Scientist: We start with an antibody Fv set against a helix-turn-helix conjugative transposon-like domain from Paenibacillaceae. I prefix the heavy chain H: and the light chain L:, leave target residues bare, and number each chain from its first residue.
Target: MENKDDAEMITDRQLLELMQAVRQKDPEAMLQLIQLYKEDIVNISKFIHMPKEDAVSEIILEFLEYIQRSD
Starting design: VH: EVQLVQSGAEVKKPGESLKISCKGSGYTFMRGAIGWVRQMPGKGLEWMGVIFLLSSFIRYSPSFQGQVTISADKSISTAYLQWSSLKASDTAMYYCARVTLGYEGGSYYMYMDVWGKGTTVTVSS VL: QSVLTQPPSASGTPGQRVTISCSGSSSIDEDDGIYWYQQLPGTAPKLFIYRNNKRPSGVPDRFSGSKSGTSASLAISGLRSEDEADYYCAAFDSSLAAFVFGTGTKVTVL

This is the structural model for those sequences.
């Protein structure tokens, strides 16, 4: 099984660039960023007391809102 | 290699503010999560909370909610633990640890695999 | 914070088998299971067992974990002087939506 450290070839700089592309409404960048966030979504959902499908939707929505902020 | 470097020891008085740091290197910081753990002198480990760096999602242990602030500056790969007004009971060792995500046998799990050396905080009059 | 209960101490002579119990509740997340951390004096904790019985690379196979119901156990076979440390179980508690550590067990090598 590949762990997160070994599987991650993307750098912090590349992640920041990807987030900027998402702010510029690049749909390919959006899909890529969500794929990178996938494992976090599952683990974050453990901390939220609601049905898993509802928690996942809320987490994705909050993430997209976070990305769109300019700070 | 993966390292977490914590800020130096602090000696403070009750009522003072404090912000201690945990800088990650050797991995993609924003893909990770950072947990904070308190150990009071001669006592056991207490989980304080976690920040997931990509989204800035924060979860506090119920015991620490409202007592501390967890934050990060992604541009310098640094997580923070902060008090607005220290109490003598905040005297402790504070560890940061990288929270690693795993998947095995159809299930996701997470654990703290890399730890900082700790920051000693002493609060006394 | 919810408590995972451990005996405060355990001891053995070199070569013996020492076991440490960890008693929890039904709110412990079965997917994460039980973790065990070793803390040598004056150092940060180190992960020794995850998901009840798995060892990270570099942890000697004389350390083993098990779980039955809400009780878990860490066993150290072939006890060595360098095993003298504090040992903490840990788990994700679903009702608290938080990680919790056990009360800790000091292992002494006689």
């Amino acid at each position: 099984m590949e762990n997160k450290d070994d599987a991650e070839m993307i750098t912090d700089r590349q992640l920041l660039e990807l987030m900027q592309a998402v702010r510029q409404k690049d749909p390919e960048a959006m899909l890529q960023l969500i794929q990178l966030y996938k494992e976090d979504i599952v683990n974050i959902s453990k901390f939220i007391h609601m049905p898993k499908e509802d928690a996942v939707s809320e987490i994705i929505l909050e993430f997209l809102e976070y990305i769109q902020r300019s700070d | 290699e993966v390292q977490l470097v914590q800020s130096g020891a602090e000696v403070k008085k009750p009522g003072e503010s404090l912000k201690i740091s945990c800088k990650g290197s050797g991995y993609t910081f924003m893909r990770g999560a950072i947990g904070w753990v308190r150990q009071m002198p001669g006592k056991g480990l207490e989980w304080m909370g976690v920040i997931f760096l990509l989204s800035s999602f924060i979860r506090y242990s119920p015991s620490f909610q409202g007592q501390v602030t967890i934050s990060a500056d992604k541009s310098i790969s640094t997580a923070y633990l902060q008090w607005s007004s220290l109490k003598a009971s905040d005297t402790a060792m504070y560890y940061c640890a990288r929270v690693t995500l795993g998947y095995e046998g159809g299930s996701y799990y997470m654990y703290m695999d890399v730890w900082g050396k700790g920051t000693t905080v002493t609060v006394s009059s | 914070q919810s408590v995972l209960t451990q005996p405060p101490s355990a001891s053995g002579t070199p070569g013996q088998r020492v076991t440490i119990s960890c008693s929890g509740s039904s709110s412990i997340d079965e997917d994460d299971g039980i973790y065990w951390y070793q803390q040598l004096p004056g150092t940060a904790p180190k992960l020794f067992i995850y998901r009840n019985n798995k060892r990270p690379s570099g942890v000697p196979d004389r350390f083993s974990g098990s779980k039955s119901g809400t009780s878990a156990s860490l066993a150290i076979s072939g006890l060595r002087s360098e095993d003298e440390a504090d040992y903490y179980c840990a788990a994700f508690d679903s009702s608290l939506a938080a990680f919790v550590f056990g009360t800790g067990t000091k292992v002494t090598v006689l």
How does the antibody sit?

Colleague: All of this is computed, not measured: the complexes are modelled, and each variant is judged by how well its modelled interface scores. In the starting model, the antibody lies across the target's helices. CDR-H1 runs along D12 and L16, with H:R31 forming a salt bridge to E8. CDR-H2 covers the most varied ground: H:F52 rests on D40, N43, I44 and F47, H:L54 and H:S55 meet Y37 and F63, and H:S56 reaches Y66. CDR-H3 touches E39, D40, V42 and N43. The light chain holds K46 with two acids, L:D29 and L:D32, while L:F92 lies against K46 and F47.

Scientist: The first step joins H:Y103W in CDR-H3 with L:D29K in CDR-L1. How does the pair do?

Colleague: It scores below the starting design, which stays the best design so far. H:Y103 has only a faint touch on M1, and the tryptophan has no lasting contact. L:D29 loses its salt bridge with K46. Lysine there sets positive charge facing positive charge, which probably hurts, though the pair doesn't separate the two mutations.

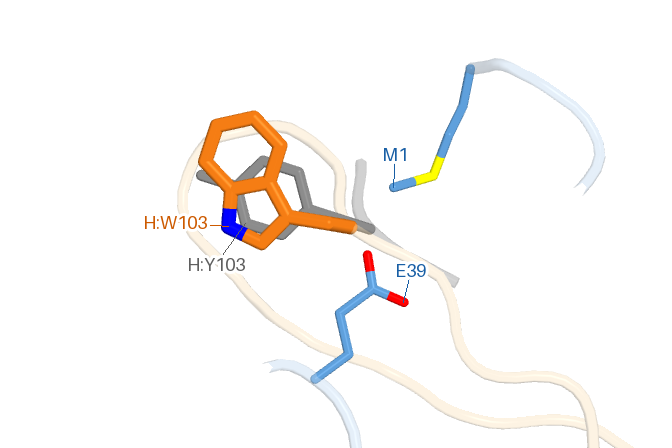
Close-up of H:Y103W near target residues M1 and E39, with the old side chain in gray, the new one in orange and the target in blue. Each close-up shows one of several predicted models, with close polar atoms joined by dashes; the text goes by what most predictions agree on, which may be fewer bonds.

Scientist: Now H:G32Y in CDR-H1 plus H:S56N in CDR-H2. Where does that land?

Colleague: It scores above the starting design and becomes the best design so far, so both mutations are carried forward. Glycine has no side chain to offer at H:32, while the tyrosine lies against K4 and E8 and hydrogen-bonds to E8. At H:56, asparagine still touches Y66 but gives up serine's hydrogen bond. The new tyrosine contacts may be the source of the gain, but this step alone can't show it.

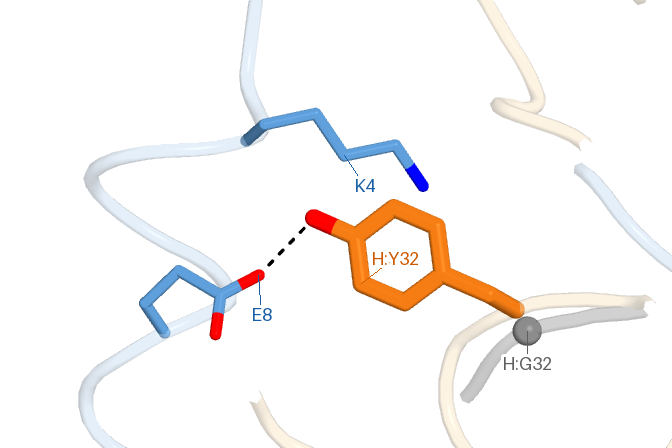
Close-up of H:G32Y beside target residues K4 and E8.

Scientist: Next is H:T28F in CDR-H1 with H:L54T in CDR-H2.

Colleague: That scores far below the best design so far, which is kept. H:T28 makes hydrogen bonds around E8 and I10 and sits on T11 and D12; phenylalanine trades these for contact with D12, L15 and L16. H:T54 still meets Y37 and F63, as leucine does. Nearby, H:F29 and H:M30 lose their backbone hydrogen bonds to D12. A plausible reason is that the bulky ring at H:28 disturbs the loop, but the threonine at H:54 could share the blame.

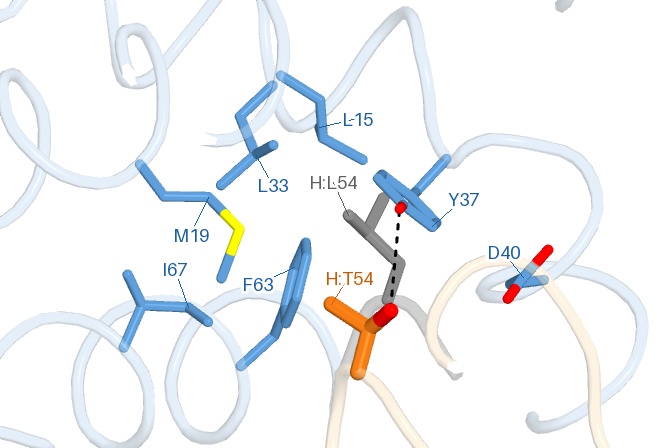
Close-up of H:L54T with target residues L15, M19, L33, Y37, D40, F63 and I67.

Scientist: What about L:S94T, alone, in CDR-L3?

Colleague: It scores level with the best design so far, which remains in place. The backbone of L:S94 hydrogen-bonds to H49; with threonine, only a light touch on H49 is left. The two residues are both small and carry a hydroxyl, so a muted effect is unsurprising.

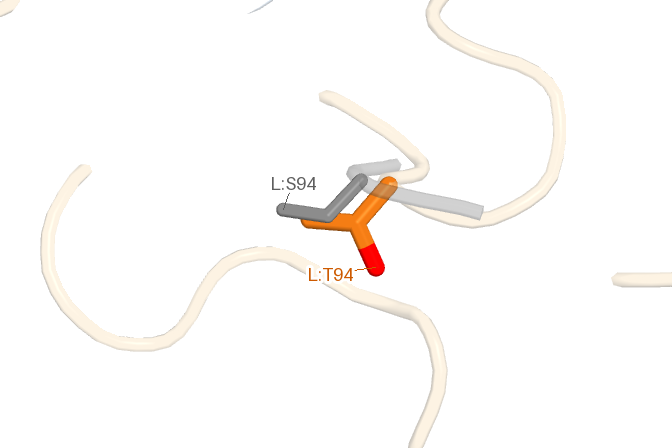
Close-up of L:S94T, where no target residue is close enough to be drawn.

Scientist: And two neighbours in CDR-H2 together, H:L54F+S55N?

Colleague: No real change: the pair scores about even with the best design so far and isn't carried forward. The phenylalanine spreads over Y37, D40, I41, I44 and F63, more than leucine reaches. Meanwhile H:S55 loses its hydrogen bond to Y37, and asparagine makes only glancing contacts. Perhaps the wider hydrophobic contact offsets the lost polar one.

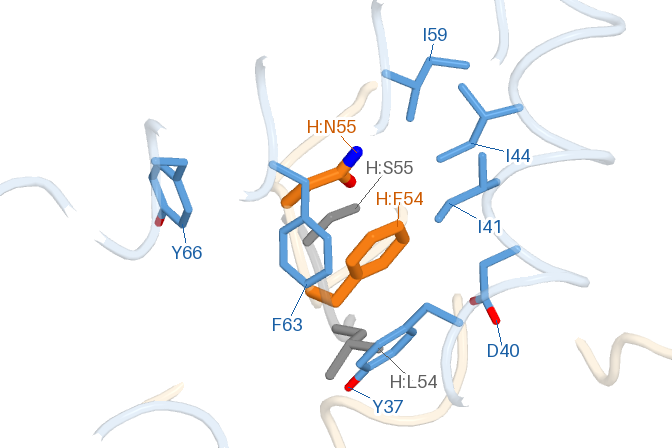
Close-up of H:L54F+S55N with target residues Y37, D40, I41, I44, I59, F63 and Y66.

Scientist: Back to CDR-H1, at the position that now holds tyrosine: H:Y32R.

Colleague: Again level with the best design so far, so tyrosine stays. It touches K4 and E8 and hydrogen-bonds to E8, whereas arginine forms a salt bridge with E8. One favorable interaction with an acid seems to stand in for another.

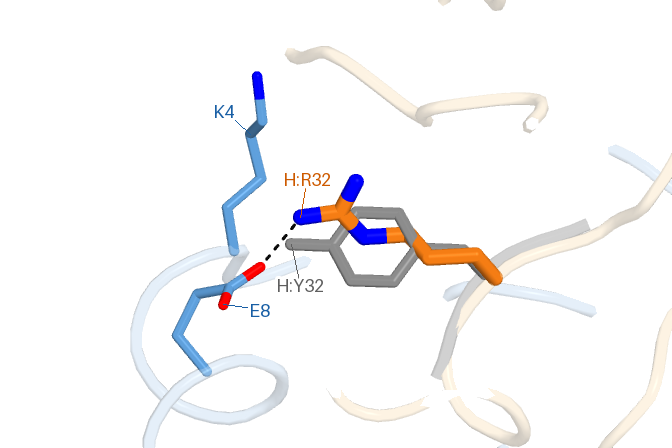
Close-up of H:Y32R beside target residues K4 and E8.

Scientist: H:R59K comes next, at the edge of CDR-H2. Does the choice of positive residue matter?

Colleague: Hardly, in this model: lysine scores about the same as the best design so far, and arginine is kept. Both side chains lie along F47. Charge is preserved and the length is similar, which likely explains the small effect. A contact between H:Y108 and K38 disappears here, but it also disappears in other steps with quite different results, so it explains little.

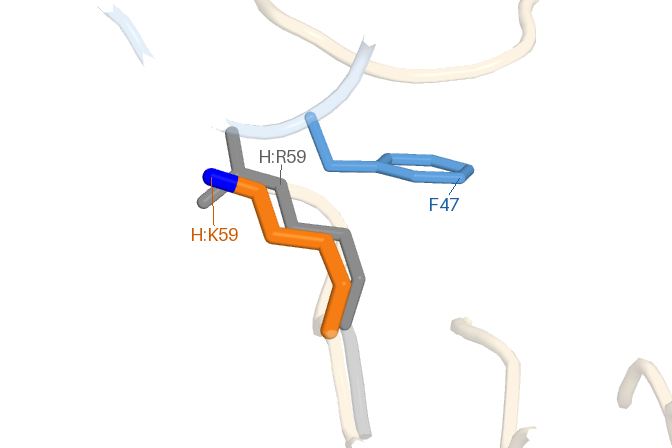
Close-up of H:R59K against target residue F47.

Scientist: Then H:Y32F in CDR-H1 with H:Y109H in CDR-H3.

Colleague: The score doesn't move appreciably, and the best design so far stands. Phenylalanine can't make tyrosine's hydrogen bond to E8, and it keeps no lasting contact with the target at all. At H:109, tyrosine grazes N43 and K46, and histidine grazes only N43. The contacts at H:32 therefore may matter less than they appear to, unless histidine is making up for their loss.

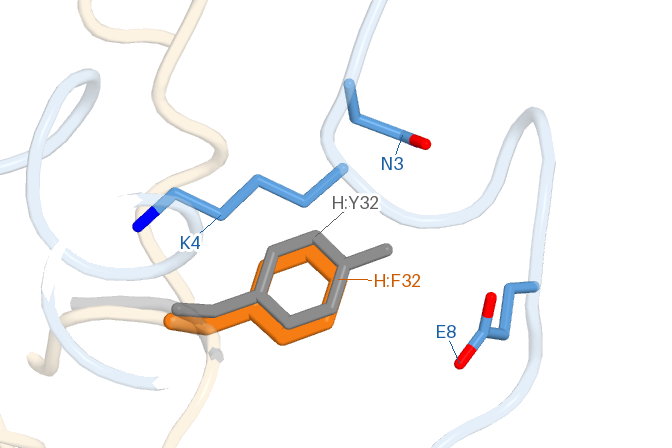
Close-up of H:Y32F near target residues N3, K4 and E8.

Scientist: H:F52R, by itself, in the middle of CDR-H2?

Colleague: This scores far below the best design so far, and phenylalanine stays. The aromatic ring covers D40, N43, I44 and F47. Arginine keeps only D40, now through a salt bridge, and brings its positive charge near K4. The new charge pair probably doesn't repay the hydrophobic contact lost at I44 and F47, and because the mutation is alone, the drop belongs to it.

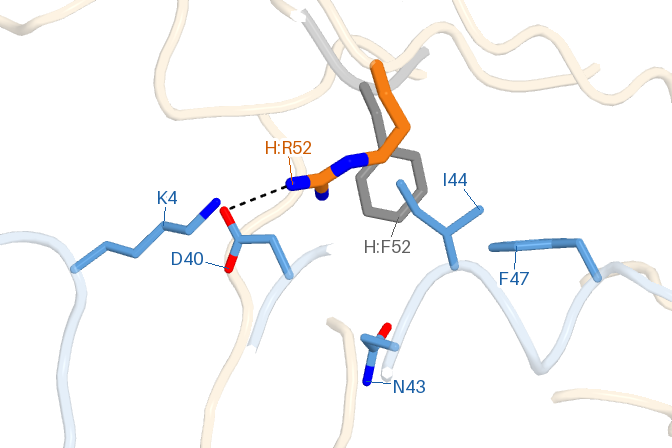
Close-up of H:F52R with target residues K4, D40, N43, I44 and F47.

Scientist: Now one mutation in each chain, H:E104D in CDR-H3 and L:F92Y in CDR-L3.

Colleague: The pair scores below the best design so far and is dropped. H:E104 only brushes E2, and aspartate doesn't hold even that. L:Y92 keeps phenylalanine's contacts with K46 and F47 and adds a hydrogen bond to the backbone of K46, which looks good on paper. However, L:D29 loses its salt bridge with K46 in this model, and that loss may outweigh the new bond.

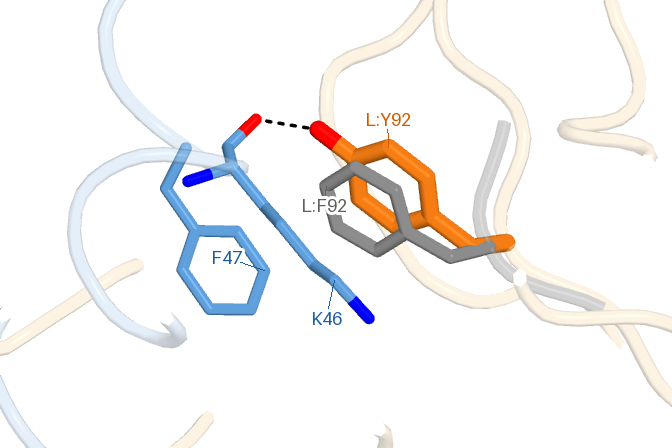
Close-up of L:F92Y with target residues K46 and F47.

Scientist: Two tryptophans follow: H:L54W in CDR-H2 and H:Y111W in CDR-H3.

Colleague: Far below the best design so far, which doesn't change. Yet the contacts grow: H:W54 reaches Y37, D40, I41, I44 and F63 and hydrogen-bonds to D40, and H:W111 finds M1, where tyrosine has no lasting contact. The cost shows in CDR-H1, where H:M30 loses its backbone hydrogen bond to D12 and its contact with L16. Such large side chains may push the loops out of place, but the step doesn't say which one is responsible.

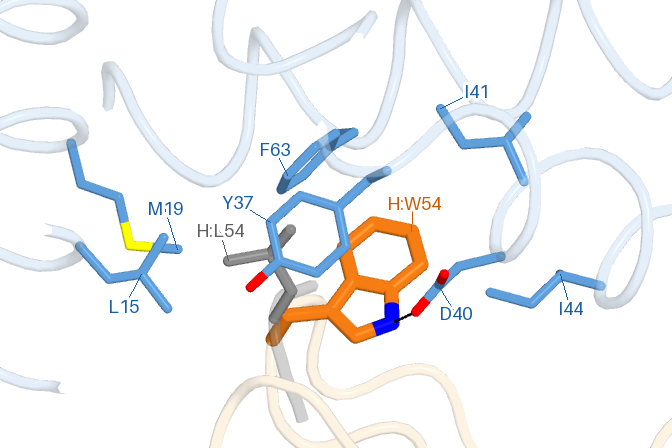
Close-up of H:L54W with target residues L15, M19, Y37, D40, I41, I44 and F63.

Scientist: What happens with H:F52I+S55K, both in CDR-H2?

Colleague: It scores far below the best design so far, and the model no longer settles on a reliable placement, so there are no new contacts to read. What's at stake is clear from the old ones: H:F52 on D40, N43, I44 and F47, and H:S55 on Y37 and F63. Isoleucine is still hydrophobic but lacks the broad ring, and that may be part of the problem. The lysine could equally be at fault.

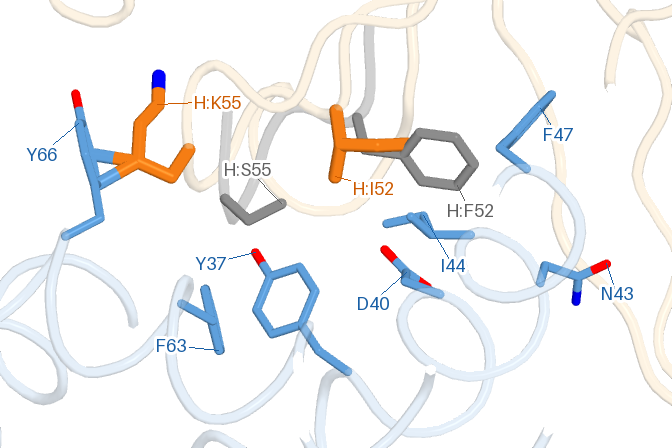
Close-up of H:F52I+S55K with target residues Y37, D40, N43, I44, F47, F63 and Y66.

Scientist: On the light chain, L:D32Q in CDR-L1 goes with L:F92W in CDR-L3.

Colleague: This one is also far below the best design so far, again without a dependable placement. Before the change, L:D32 forms a salt bridge with K46, and L:F92 lies on K46 and F47. Glutamine is neutral, so it can't replace that salt bridge, which is a likely cost. How much the tryptophan adds to the damage is unknown.

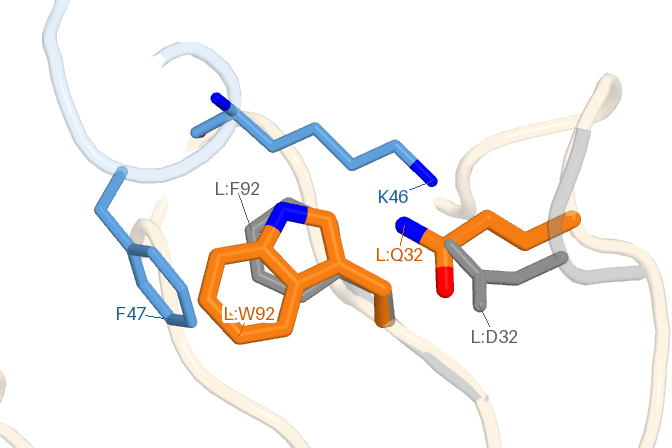
Close-up of L:F92W and L:D32Q, laid onto the earlier design's pose, with target residues K46 and F47.

Scientist: H:M30L in CDR-H1 and H:Y109F in CDR-H3 are tried together. What do they do?

Colleague: They score above the best design so far and replace it, so both are carried forward. The contacts don't explain why. Leucine keeps methionine's backbone hydrogen bond to D12 and its contacts with D12, L15 and L16, and H:F109 grazes N43 and K46 just as tyrosine does. The credit stays with the pair.

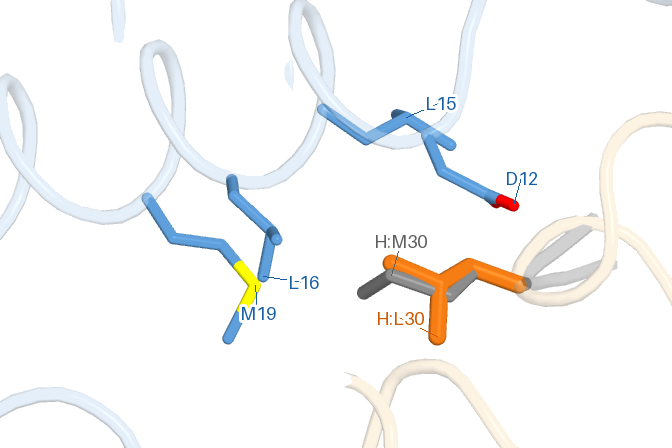
Close-up of H:M30L with target residues D12, L15, L16 and M19.

Scientist: From that design, H:S55V in CDR-H2 is paired with H:L101R in CDR-H3.

Colleague: The result is on a par with the best design so far, which is retained. Valine gives up serine's hydrogen bond to Y37 but keeps Y37 and F63 and adds I67. At H:101, leucine touches E39, D40 and N43; arginine leaves N43 and forms a salt bridge with D40. Gains and losses may simply balance.

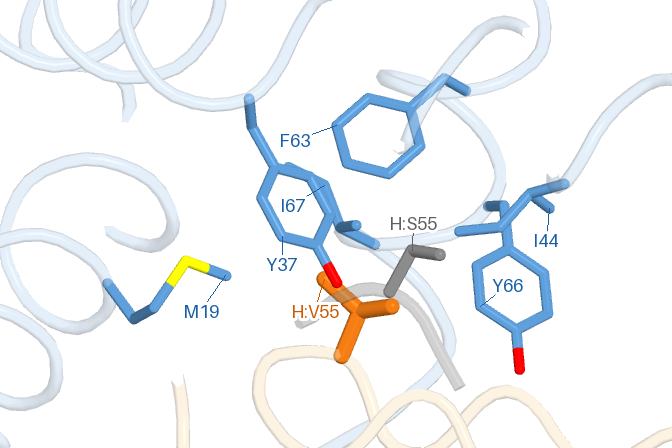
Close-up of H:S55V with target residues M19, Y37, I44, F63, Y66 and I67.

Scientist: H:L54S comes with H:F109Y, which puts the earlier tyrosine back at H:109.

Colleague: That scores below the best design so far, and neither mutation is kept. H:S54 still meets Y37 and F63, and the backbone of H:Y109 gains a hydrogen bond to N43. In CDR-H1, the backbone hydrogen bond of H:L30 moves from D12 to Y37. Serine is smaller and more polar than leucine, so it probably fills this hydrophobic spot less well, but the returning tyrosine may contribute too.

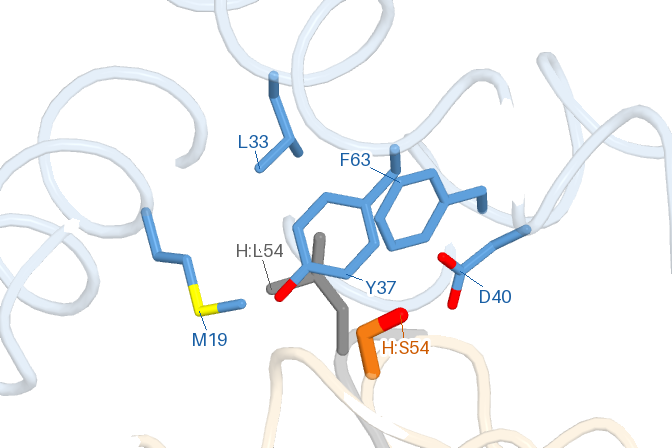
Close-up of H:L54S with target residues M19, L33, Y37, D40 and F63.

Scientist: And H:R31V, a lone mutation in CDR-H1?

Colleague: It scores below the best design so far, so arginine remains. Arginine stretches over I10, L15 and L36 and hydrogen-bonds to the backbone of L36. Valine touches only A7. It is probably too short, and it has no polar group to replace that bond.

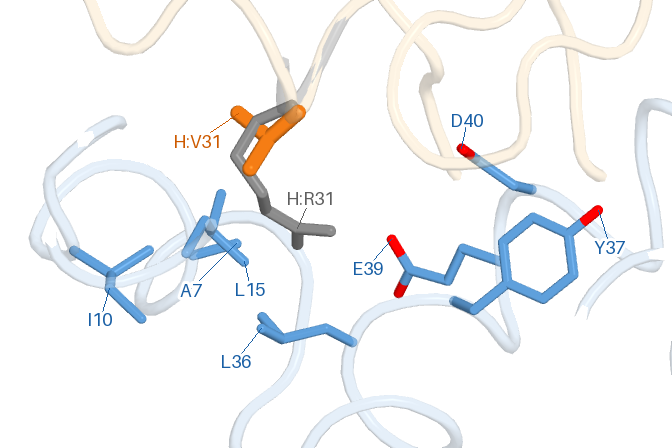
Close-up of H:R31V with target residues A7, I10, L15, L36, Y37, E39 and D40.

Scientist: Now H:F57I, also alone, in CDR-H2.

Colleague: It scores above the best design so far and takes its place. Phenylalanine lies on I44 and F47, while isoleucine lies on I44, I59 and E62. Around it, H:R59 gains a salt bridge with E62, and the backbone of H:G102 gains a hydrogen bond to N43, although H:F52 loses contact with D40 and N43. The smaller aliphatic side chain probably suits this patch better and leaves room for H:R59 to reach E62.

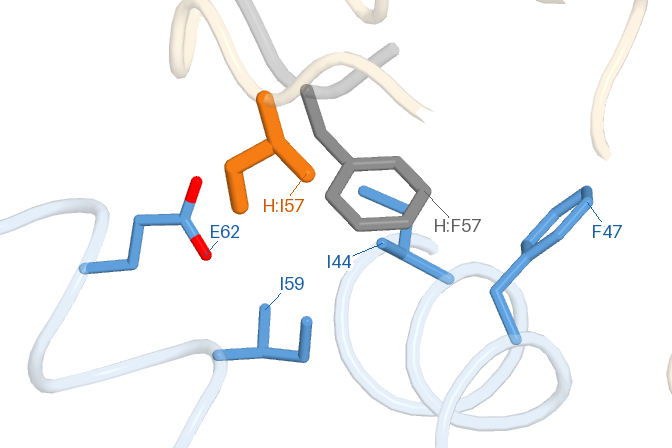
Close-up of H:F57I with target residues I44, F47, I59 and E62.

Scientist: So which design comes out best overall, and how does it compare with the start?

Colleague: The best is the one that has just taken the lead. It carries H:G32Y, H:S56N, H:M30L, H:Y109F and H:F57I, scores far above the starting design, and has a confidently modelled interface. Whether it really binds is unknown.
Final design: VH: EVQLVQSGAEVKKPGESLKISCKGSGYTFLRYAIGWVRQMPGKGLEWMGVIFLLSNIIRYSPSFQGQVTISADKSISTAYLQWSSLKASDTAMYYCARVTLGYEGGSYFMYMDVWGKGTTVTVSS VL: QSVLTQPPSASGTPGQRVTISCSGSSSIDEDDGIYWYQQLPGTAPKLFIYRNNKRPSGVPDRFSGSKSGTSASLAISGLRSEDEADYYCAAFDSSLAAFVFGTGTKVTVL

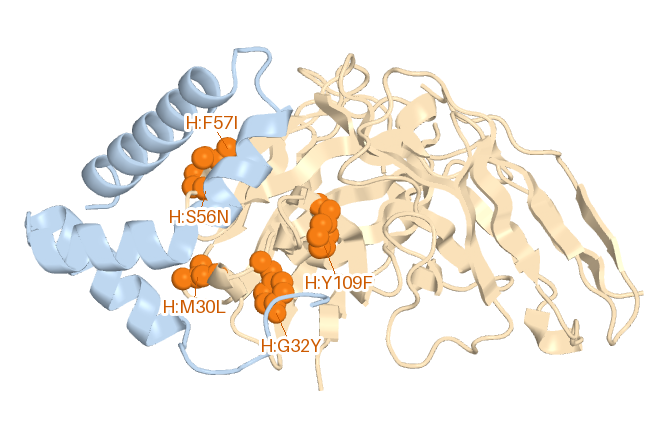
The whole final complex, with the target in pale blue, the binder in pale orange, and the side chains that differ from the start as orange spheres.

Scientist: What does this target want from a binder, then?

Colleague: The predictions favor a hydrophobic center with charges placed around it. The clearest lesson is H:F52, over I44 and F47: arginine alone is heavily penalized there, and isoleucine fares badly too, though with H:S55K beside it. Keep a broad aromatic residue, and don't trade it for a salt bridge to D40. At H:57, next to I44 and I59, the predictions prefer isoleucine to phenylalanine.

At H:54, facing Y37 and F63, leucine is the safest choice. Phenylalanine is tolerated, while threonine, serine and tryptophan all appear in pairs that score lower, so the evidence against each is shared with a partner. More contacts don't guarantee a better score, as the tryptophan pair shows.

Scientist: And the charged and polar positions?

Colleague: H:R31 should stay long and able to hydrogen-bond, since valine alone costs score. In the final model it also pairs with D40. At H:59 a positive side chain fits, with lysine and arginine about equal when compared, before the salt bridge to E62 appears. On the light chain, the predictions favor acids at L:29 and L:32 to hold K46, and phenylalanine at L:92 against F47. Those light-chain mutations are tested only in pairs, so that advice is more tentative.

Some positions are forgiving. H:32 accepts tyrosine, arginine or, alongside H:Y109H, phenylalanine, and L:94 accepts serine or threonine. H:55 takes asparagine or valine in pairs that hold level, so its hydrogen bond to Y37 seems dispensable. Leucine at H:30 and phenylalanine at H:109 are worth keeping together, for reasons the contacts don't reveal. Above all, avoid placing positive charge against K46, or giving up hydrophobic cover on I44 and F47 for one new polar contact.